# Tuning a minibinder along an exposed strand

The surface this binder covers is built around an exposed strand of the target, with hydrophobic side chains beside it, aromatic residues on one flank and an acidic patch on the other. The target is a repeat domain-containing protein from Actinomycetes, and the sequence shown may be a single domain of it.

Target sequence: MTAKRADFDGDGRAEIPVVSPWGLGILEYSGGTLTAPAMQPNGTRFGGWLLNTADNRFDALGDLDGDGRDEILVSSPWGVGVLEQAGSTFGCPMLAPNGTRFGGWLLNTADNRFGPVGDFDGDGRDEILVTSPWGIGILKL

Starting binder: KYAIVILLVFLKNSPGMTIEEMIEKLKKAYKALKEALDEAEEEAESEEEFKKLVEEAKKKVAKKFGIDPSNISVEIRV

The two are predicted to dock like this:
């Protein structure tokens, strides 16, 4: 499968997220060379997010805040977060625990699923489809 | 200013409509909401006025698409 194009640092080159039992990384191919500009092991905290690829789901890639850089939507038994590349590590500018309410939507990653991502209104900013046993919605950040 | 928008469609017993049809309805409602919010942001002269226009926009979209307005969430960010 061809890796989906993503641009986590906004340099116009494709980068590939890598998820493994060790942790999370970003690979970049440039000039015939494959490098890993960001790589962090399980147990690392990105702000309030504890990285653990054993129970984290990496649900979606997209430009969720419209800044021209792609982010990763992650979920875990704790809740949901957004990870962005920050040099050789990651930041987590947005997170919400299970139990958070968005209007009538009760966030619960046990039965909520996130994705696909797409630009549903054509404004150049990606939105996230959210599904649950009781409904569907669009989340825009 | 930015807003977090969650447009929810509760799918309790919607016979005869496929998941794809529900998604398409949701996309149309979301697009209409986004357009109304953009207009509200251009028109508002204060945060208080913007919040009032946002609530009016939620009611209008909810009525047009048969959605309970309490299932539309708009949060305002810096």
């Amino acid at each position: 499968m061809t890796a989906k194009r993503a641009d986590f640092d906004g340099d116009g080159r494709a980068e590939i997220p890598v998820v493994s039992p060790w942790g999370l990384g970003i690979l970049e191919y440039s000039g015939g060379t494959l490098t890993a500009p960001a790589m962090q092991p399980n147990g690392t905290r990105f702000g309030g997010w504890l990285l653990n690829t054993a129970d984290n789901r990496f649900d979606a890639l997209g430009d969720l805040d419209g800044d021209g850089r792609d982010e990763i939507l992650v979920s875990s038994p704790w809740g949901v977060g957004v990870l962005e590349q920050a040099g050789s590590t990651f930041g987590c500018p947005m997170l919400a625990p299970n139990g958070t309410r968005f209007g009538g939507w009760l966030l619960n990653t046990a039965d909520n699923r996130f994705g696909p991502v797409g630009d549903f209104d054509g404004d150049g900013r990606d939105e996230i489809l959210v599904t649950s046993p009781w409904g569907i919605g669009i989340l825009k950040l | 200013k930015y807003a977090i928008v969650i447009l929810l469609v509760f799918l309790k017993n919607s016979p005869g409509m496929t998941i794809e049809e529900m998604i398409e309805k949701l996309k149309k409602a979301y697009k209409a909401l986004k357009e109304a919010l953009d207009e509200a942001e251009e028109e508002a002269e204060s945060e208080e006025e913007f919040k009032k226009l946002v609530e009016e926009a939620k009611k209008k979209v909810a009525k047009k698409f048969g959605i309970d307005p309490s299932n539309i969430s708009v949060e305002i960010r810096v």

The binder has 78 residues, so any residue numbered above that belongs to the target. Initially, the binder's first strand pairs with target Ile136, Ile138 and Lys140. Its first helix lies across Ile136 and Ile138 and reaches the acidic Asp121, Asp123 and Glu127, while its second strand touches Phe102.

Every structure and binding effect described here is computed, and none is measured. Each mutant is made from, and compared with, the best design so far, called the working design.

## Glutamine in place of Lys34

Is there any predicted binding penalty from glutamine in place of Lys34? None, and no bonus either. The lysine, on the first helix, forms a salt bridge with Asp123 but sits near the like-charged Lys140. Glutamine rests against Asp121 and hydrogen bonds to Lys140, so losing an attraction may be offset by losing a repulsion. Lys34 stays.

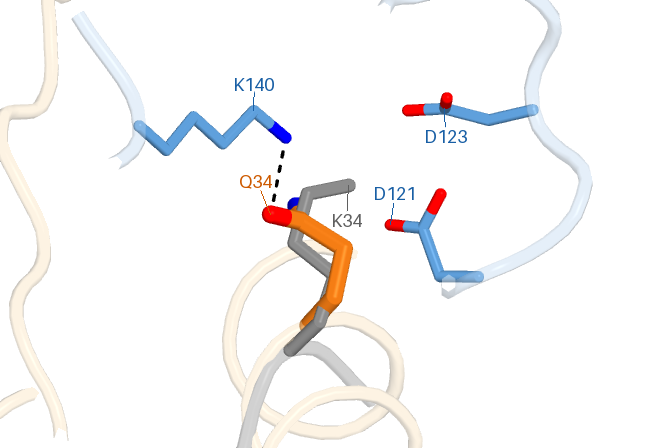
Glutamine in place of Lys34 near Asp121, Asp123 and Lys140, with the old side chain gray, the new one orange and target residues blue. These views use one predicted model apiece and draw its polar contacts as dashes; the text counts only contacts that most of the models share.

## Isoleucine in place of Leu26

Does isoleucine in place of Leu26 compromise recognition of the target? No, predicted recognition improves greatly, and this mutant becomes the working design.

Both side chains reach from the helix to Ile136, Gly137 and Ile138, but the binder's first strand shifts its pairing by two residues. Leu7 now bonds to the backbone of Lys140, Val9 to Ile138 and Leu11 to Ile136, while Leu8 gains packing against Gly137 and Leu139. Isoleucine branches closer to the backbone than leucine, and that shape may suit the new alignment.

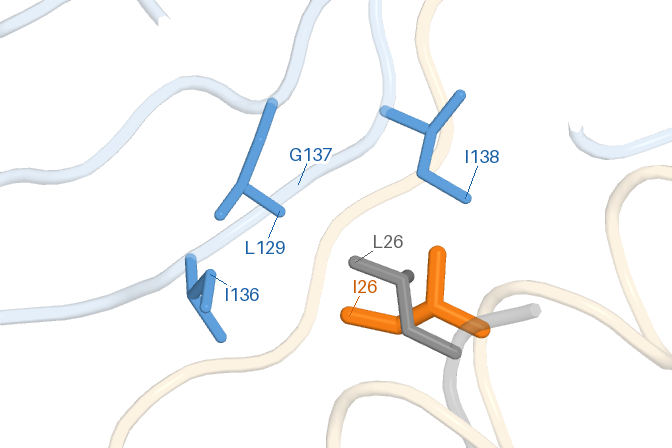
Isoleucine in place of Leu26, with target Leu129, Ile136, Gly137 and Ile138.

## Glutamine in place of Leu11, proline in place of Lys12, leucine in place of Ile26

Would this trio be a gain or a loss for binding? A large predicted loss, so it is dropped. Position 11 loses its backbone bond to Ile136, and Leu7 its bond to Lys140. Pro12 lies against Trp134 and Gly135, which the lysine only grazed, while Leu26 keeps the same partners. Proline may distort the strand's end, but undoing the earlier gain at position 26 could also account for the loss.

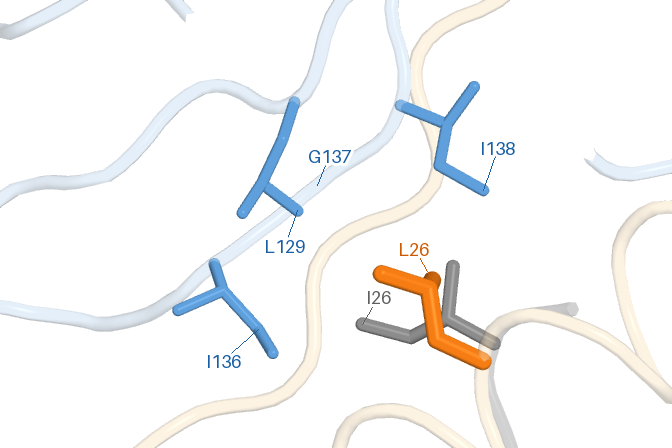
Leucine in place of Ile26, with target Leu129, Ile136, Gly137 and Ile138.

## Arginine in place of Lys31

Does arginine in place of Lys31 carry a binding penalty? None is predicted, nor any bonus. The longer side chain extends from the helix to settle against Asp121, which lysine only brushes. The charge is unchanged, and the closer contact apparently adds little. Lys31 is retained.

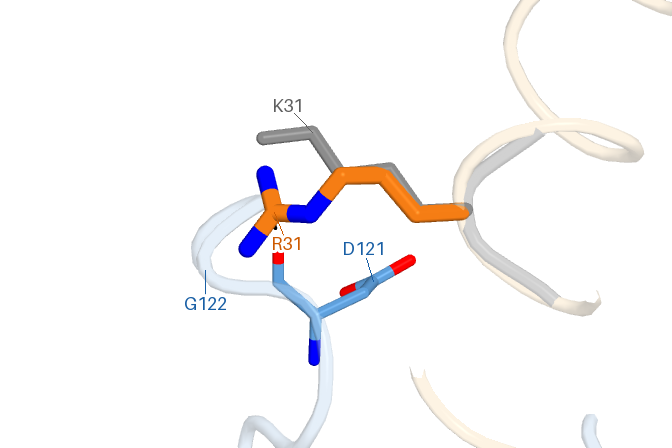
Arginine in place of Lys31, beside target Asp121 and Gly122.

## Arginine in place of Met22

Is recognition compromised by arginine in place of Met22? No, in the prediction it is essentially unaffected. Both helix residues lie against Ile136, and arginine's hydrocarbon stem can plausibly stand in for methionine. The working design is unchanged.

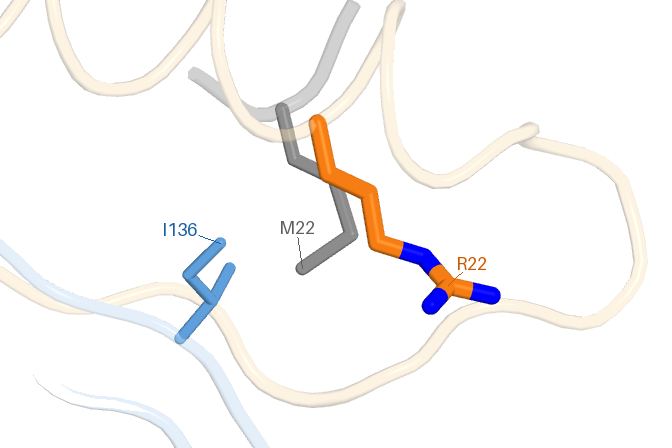
Arginine in place of Met22, beside target Ile136.

## Asparagine in place of Val9, serine in place of Asn13, glutamine in place of Lys34

Would these substitutions bring a gain or a loss? A large loss in predicted binding, and they are discarded. The mutant has no reliably modelled placement on the target. In the working design, Val9 pairs with Ile138, and Asn13, in the following loop, hydrogen bonds to the backbones of Pro133 and Trp134. Lys34 barely reaches the target, and glutamine was tolerated there in the starting design, so suspicion falls on the other two.

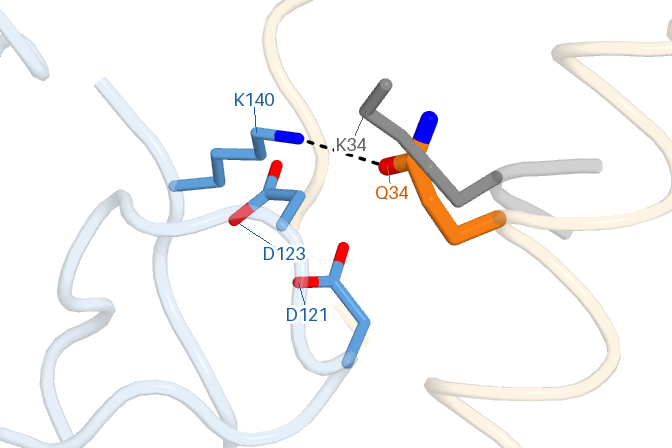
Glutamine in place of Lys34, with target Asp121, Asp123 and Lys140.

## Proline in place of Val5

Any predicted penalty from proline in place of Val5? None, though no bonus either, so valine remains. Both residues only skim Lys140 and Leu141, and neighboring Ile4 gains a backbone hydrogen bond to Lys140. Proline is probably tolerated because this position precedes the main paired stretch.

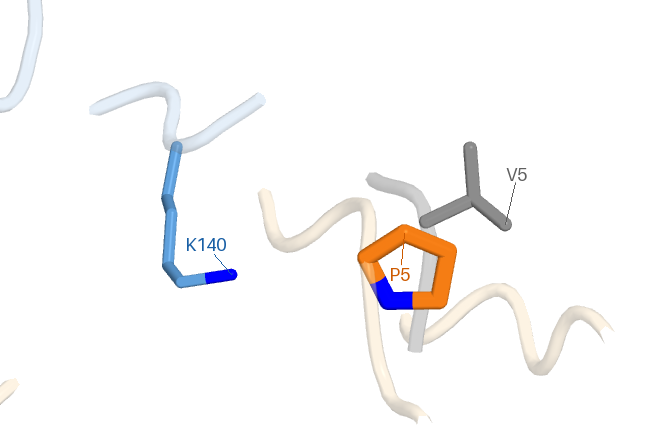
Proline in place of Val5, beside target Lys140.

## Proline in place of Leu7, glutamine in place of Leu11, valine in place of Lys34

Does this combination compromise recognition? Yes, severely by prediction, and it is set aside. No dependable bound arrangement emerges. Leu7 and Leu11 normally pair with Lys140 and Ile136, whereas Lys34 makes only marginal contact. Proline lacks the backbone NH used in strand pairing, making it a likely but unisolated cause.

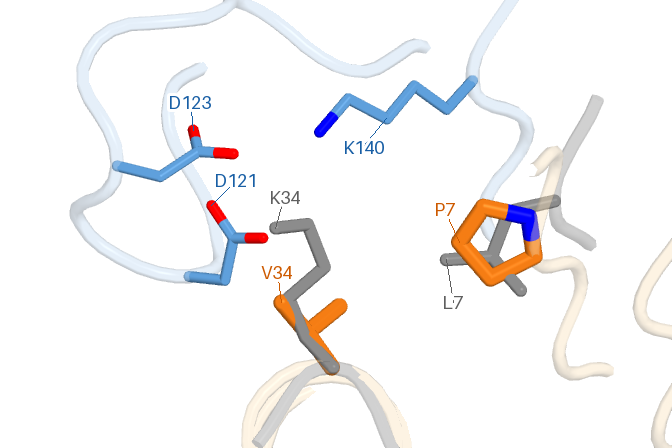
Proline in place of Leu7 and valine in place of Lys34, with target Asp121, Asp123 and Lys140.

## Aspartate in place of Leu8, threonine in place of Ile19, glutamine in place of Lys31

Are these three a gain or a loss for binding? A large computed loss, so none is kept. The mutant's position on the target is uncertain. Leu8 had nestled among Phe102, Trp105, Gly137 and Leu139, helix residue Ile19 had covered Ile136, and Lys31 had hardly reached Asp121. Burying a charge at position 8 would be costly, although the more polar residue at 19 may contribute.

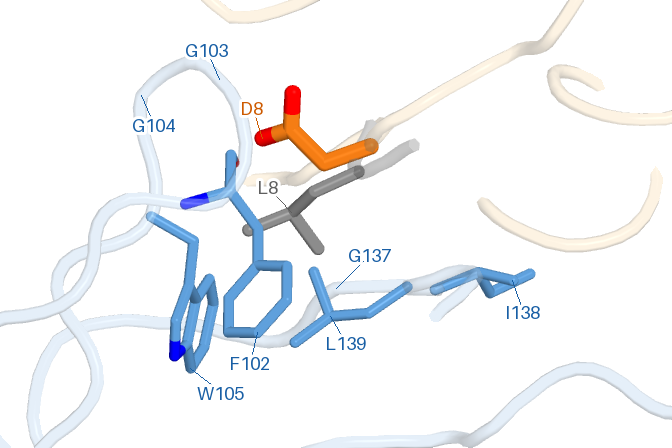
Aspartate in place of Leu8, with target Phe102, Trp105, Gly137 and Leu139.

## Methionine in place of Ile6, aspartate in place of Val9, methionine in place of Ile26

Is there a binding penalty here? Yes, a heavy predicted one, and the working design stands. No convincing complex is modelled. Ile6 had touched Phe102, Val9 had paired with Ile138, and Ile26 had covered Ile136 through Ile138. Aspartate is a poor strand former and methionine lacks isoleucine's branched shape, but their effects cannot be separated.

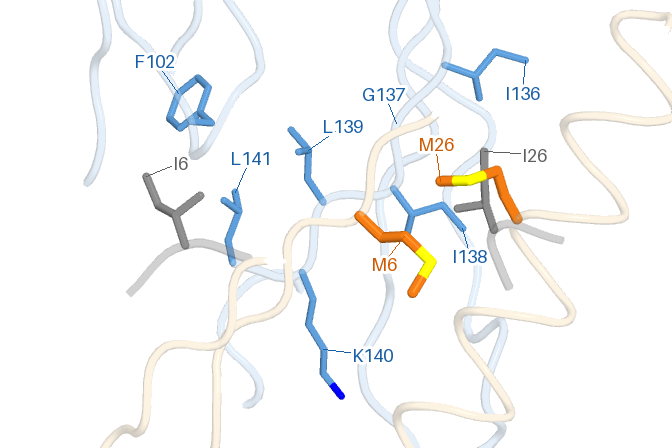
Methionine in place of both Ile26 and Ile6, with target Phe102 and the stretch from Ile136 to Leu141.

## Isoleucine in place of Lys12

Does isoleucine in place of Lys12 compromise recognition? Yes, predicted recognition suffers greatly, so lysine stays. The mutant cannot be placed with confidence, yet Lys12, at the strand's end, only grazes Trp134 and Gly135. Those contacts do not explain the result.

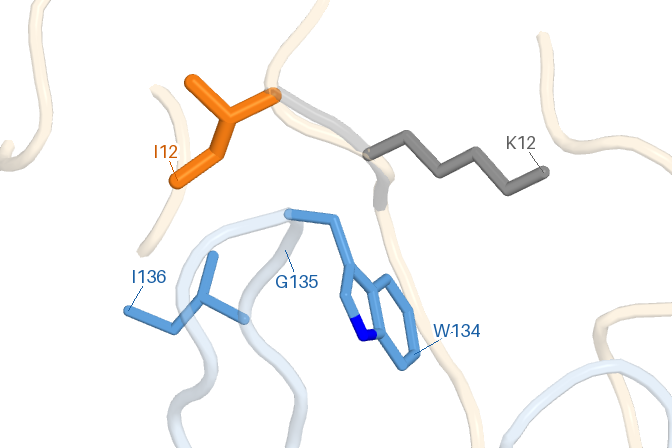
Isoleucine in place of Lys12, laid onto the working design's pose near target Trp134, Gly135 and Ile136.

## Isoleucine in place of Leu7, proline in place of Leu8

Would this pair be a gain or a loss for binding? A clear predicted loss, and it is not kept. Ile7 no longer forms the backbone bond to Lys140. Pro8 touches Phe102, Gly103 and Leu139 but gives up Trp105 and Gly137. Weaker pairing and a less well filled hydrophobic patch are both plausible reasons.

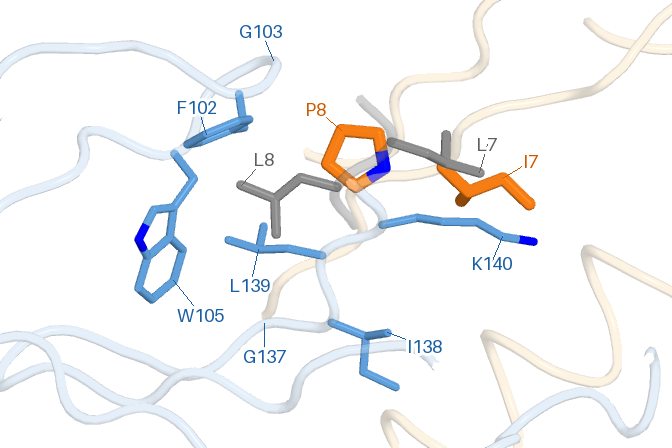
Proline in place of Leu8 and isoleucine in place of Leu7, with target Phe102, Gly103, Trp105, Leu139 and Lys140.

## Tyrosine in place of Met22, tyrosine in place of Lys34, methionine in place of Ser73

Any binding penalty from this set? Yes, a large one is predicted, and the set is abandoned. The model finds no trustworthy binding position. Met22 had rested on Ile136 and Lys34 at the fringe of the acidic patch. Ser73, on the second strand, had touched Phe102 and hydrogen bonded to the Gly103 backbone. Methionine lacks serine's hydroxyl, though either bulky tyrosine might also interfere.

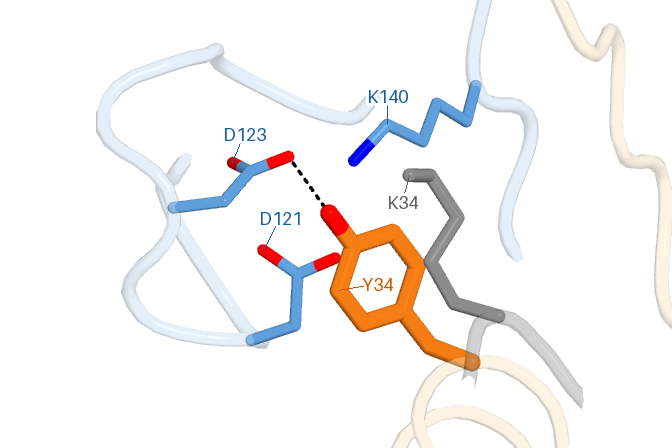
Tyrosine in place of Lys34, with target Asp121, Asp123 and Lys140.

## Arginine in place of Ile6, isoleucine in place of Val9, arginine in place of Lys31

Do these substitutions compromise recognition? No, predicted recognition improves greatly, and all three enter the working design.

Arg6 keeps the Phe102 contact, adds Leu141 and hydrogen bonds to the backbone of Leu95, as suits a long stem with a polar tip. Ile9 preserves the pairing with Ile138. Arg31 lies against Asp121 and bonds to the Phe120 backbone. Since Arg31 alone made little difference, the gain probably involves position 6 or 9, or the combination.

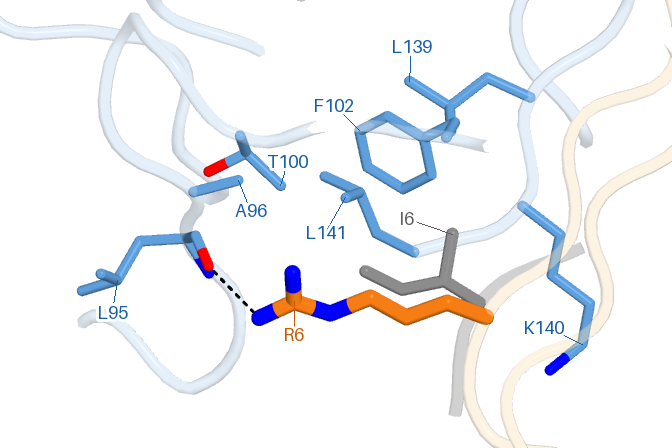
Arginine in place of Ile6, with target Leu95, Phe102, Leu139 and Leu141.

## Methionine in place of Asn13, glutamine in place of Arg31

Would this pair mean a gain or a loss? A large loss in expected binding, so neither is adopted. Met13 keeps the backbone pairing with Trp134, but loses the bond to Pro133 and packs against Gly135 instead of Trp134. Gln31 retains the Phe120 bond but leaves Asp121. Asparagine's amide may anchor the loop, though the lost positive charge at 31 could matter too.

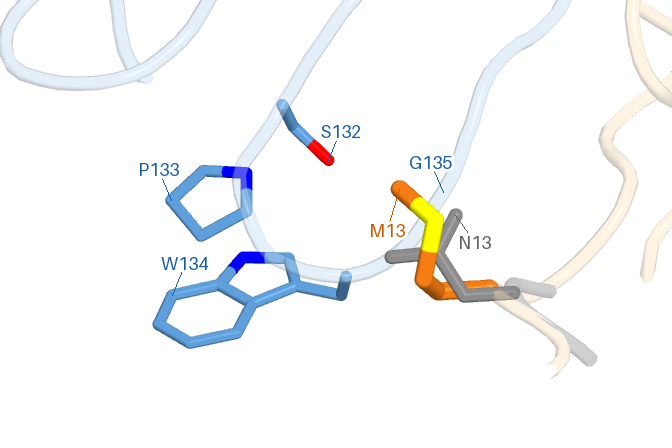
Methionine in place of Asn13, with target Pro133, Trp134 and Gly135.

## Glutamate in place of Leu7, serine in place of Phe10, tryptophan in place of Leu11

Is there any penalty for these strand substitutions? Yes, predicted binding is plainly worse, and they are left behind. Positions 7 and 11 keep their backbone bonds to Lys140 and Ile136. Ser10 still touches Trp105 but misses Gly104, which phenylalanine covers. Losing that ring may be the cost, although it is not tested alone.

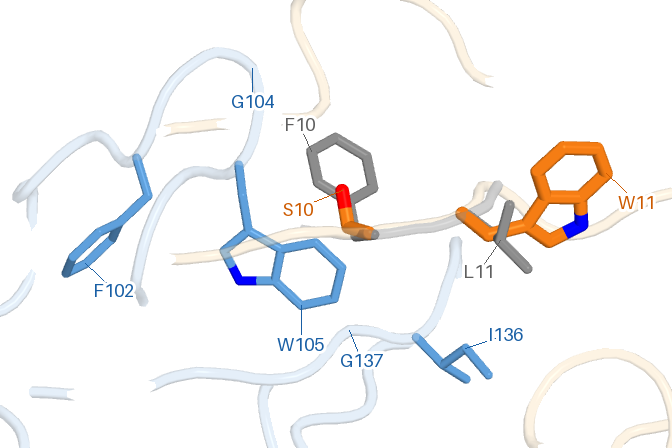
Serine in place of Phe10 and tryptophan in place of Leu11, with target Gly104, Trp105 and Ile136.

## Tyrosine in place of Ile4, tryptophan in place of Tyr30

Does this aromatic pair compromise recognition? No, predicted recognition clearly improves, and both join the working design.

On the helix, Trp30 keeps tyrosine's contacts with Asp121, Glu127 and Ile138, extends to Leu139 and Lys140, and hydrogen bonds to Asp121. Its broad ring and NH suit this meeting of hydrophobic and acidic surfaces. Tyr4 merely brushes Lys140, where isoleucine had no steady contact. Elsewhere, Val5 gains a backbone bond to Lys140, and Phe10 and Lys12 settle against Trp134. Trp30 looks the likelier contributor, but neither substitution is isolated.

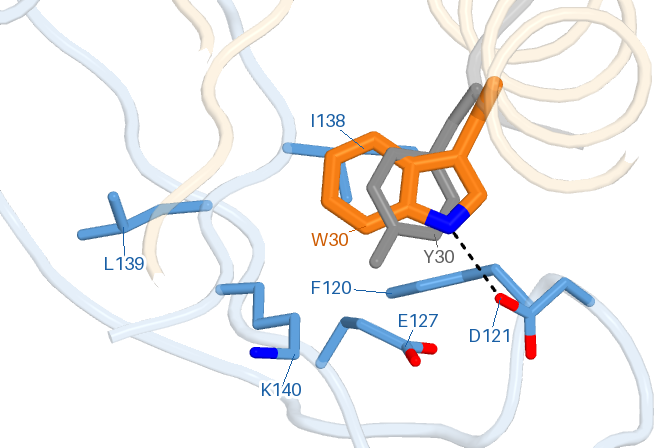
Tryptophan in place of Tyr30, with target Asp121, Glu127, Ile138, Leu139 and Lys140.

## Glutamate in place of Ser73

Would glutamate in place of Ser73 be a gain or a loss for binding? A large predicted loss, so serine stays. Glutamate lies against Phe102 and Gly103 but cannot donate serine's hydrogen bond to the Gly103 backbone. The bonds from Val5 to Lys140 and Arg31 to Phe120 also vanish. This spot seems to suit a small donor, consistent with the earlier mutant carrying methionine here.

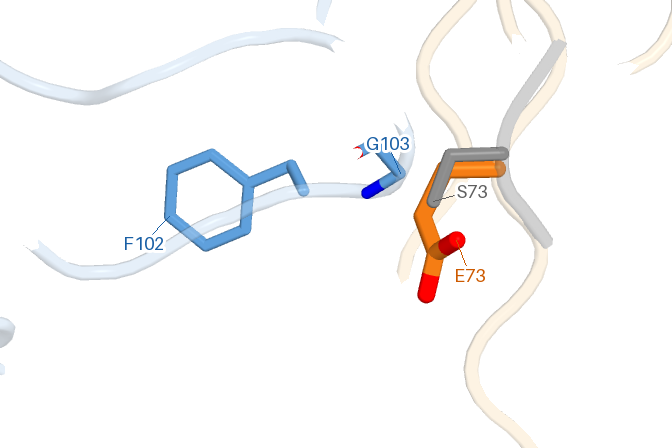
Glutamate in place of Ser73, beside target Phe102 and Gly103.

## What this target wants from a binder

The best design overall carries Tyr4, Arg6, Ile9, Ile26, Trp30 and Arg31. It is predicted to bind far better than the starting design, and its interface is modelled with confidence.

Final binder: KYAYVRLLIFLKNSPGMTIEEMIEKIKKAWRALKEALDEAEEEAESEEEFKKLVEEAKKKVAKKFGIDPSNISVEIRV

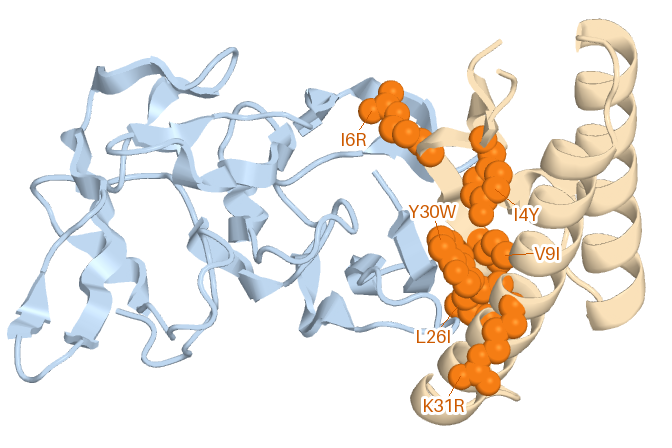
The final complex, with the target pale blue, the binder pale orange and side chains that differ from the start as orange spheres.

The predictions favor an unbroken strand whose positions 7, 9 and 11 pair with target Lys140, Ile138 and Ile136, with a branched hydrophobic residue at 9. Between them, Leu8 and Phe10 cover the surface around Phe102, Trp105 and Trp134. Arginine at 6 can reach Phe102 and Leu141, while Asn13 and the small Ser73 supply hydrogen bonds to target backbone.

On the helix, the best-supported preference is isoleucine over leucine at 26, above Ile136 and Ile138. Tryptophan at 30 and arginine at 31 suit the edge of the acidic patch, though both arrived alongside other substitutions. Positions 5, 22 and 34 each tolerate the one substitution tested alone.

The predictions argue against isoleucine at 12 and glutamate at 73. Less directly, because the evidence comes from combined substitutions, they discourage proline at 7, 8 or 12, small polar or acidic residues at 8 through 10, and replacing Asn13.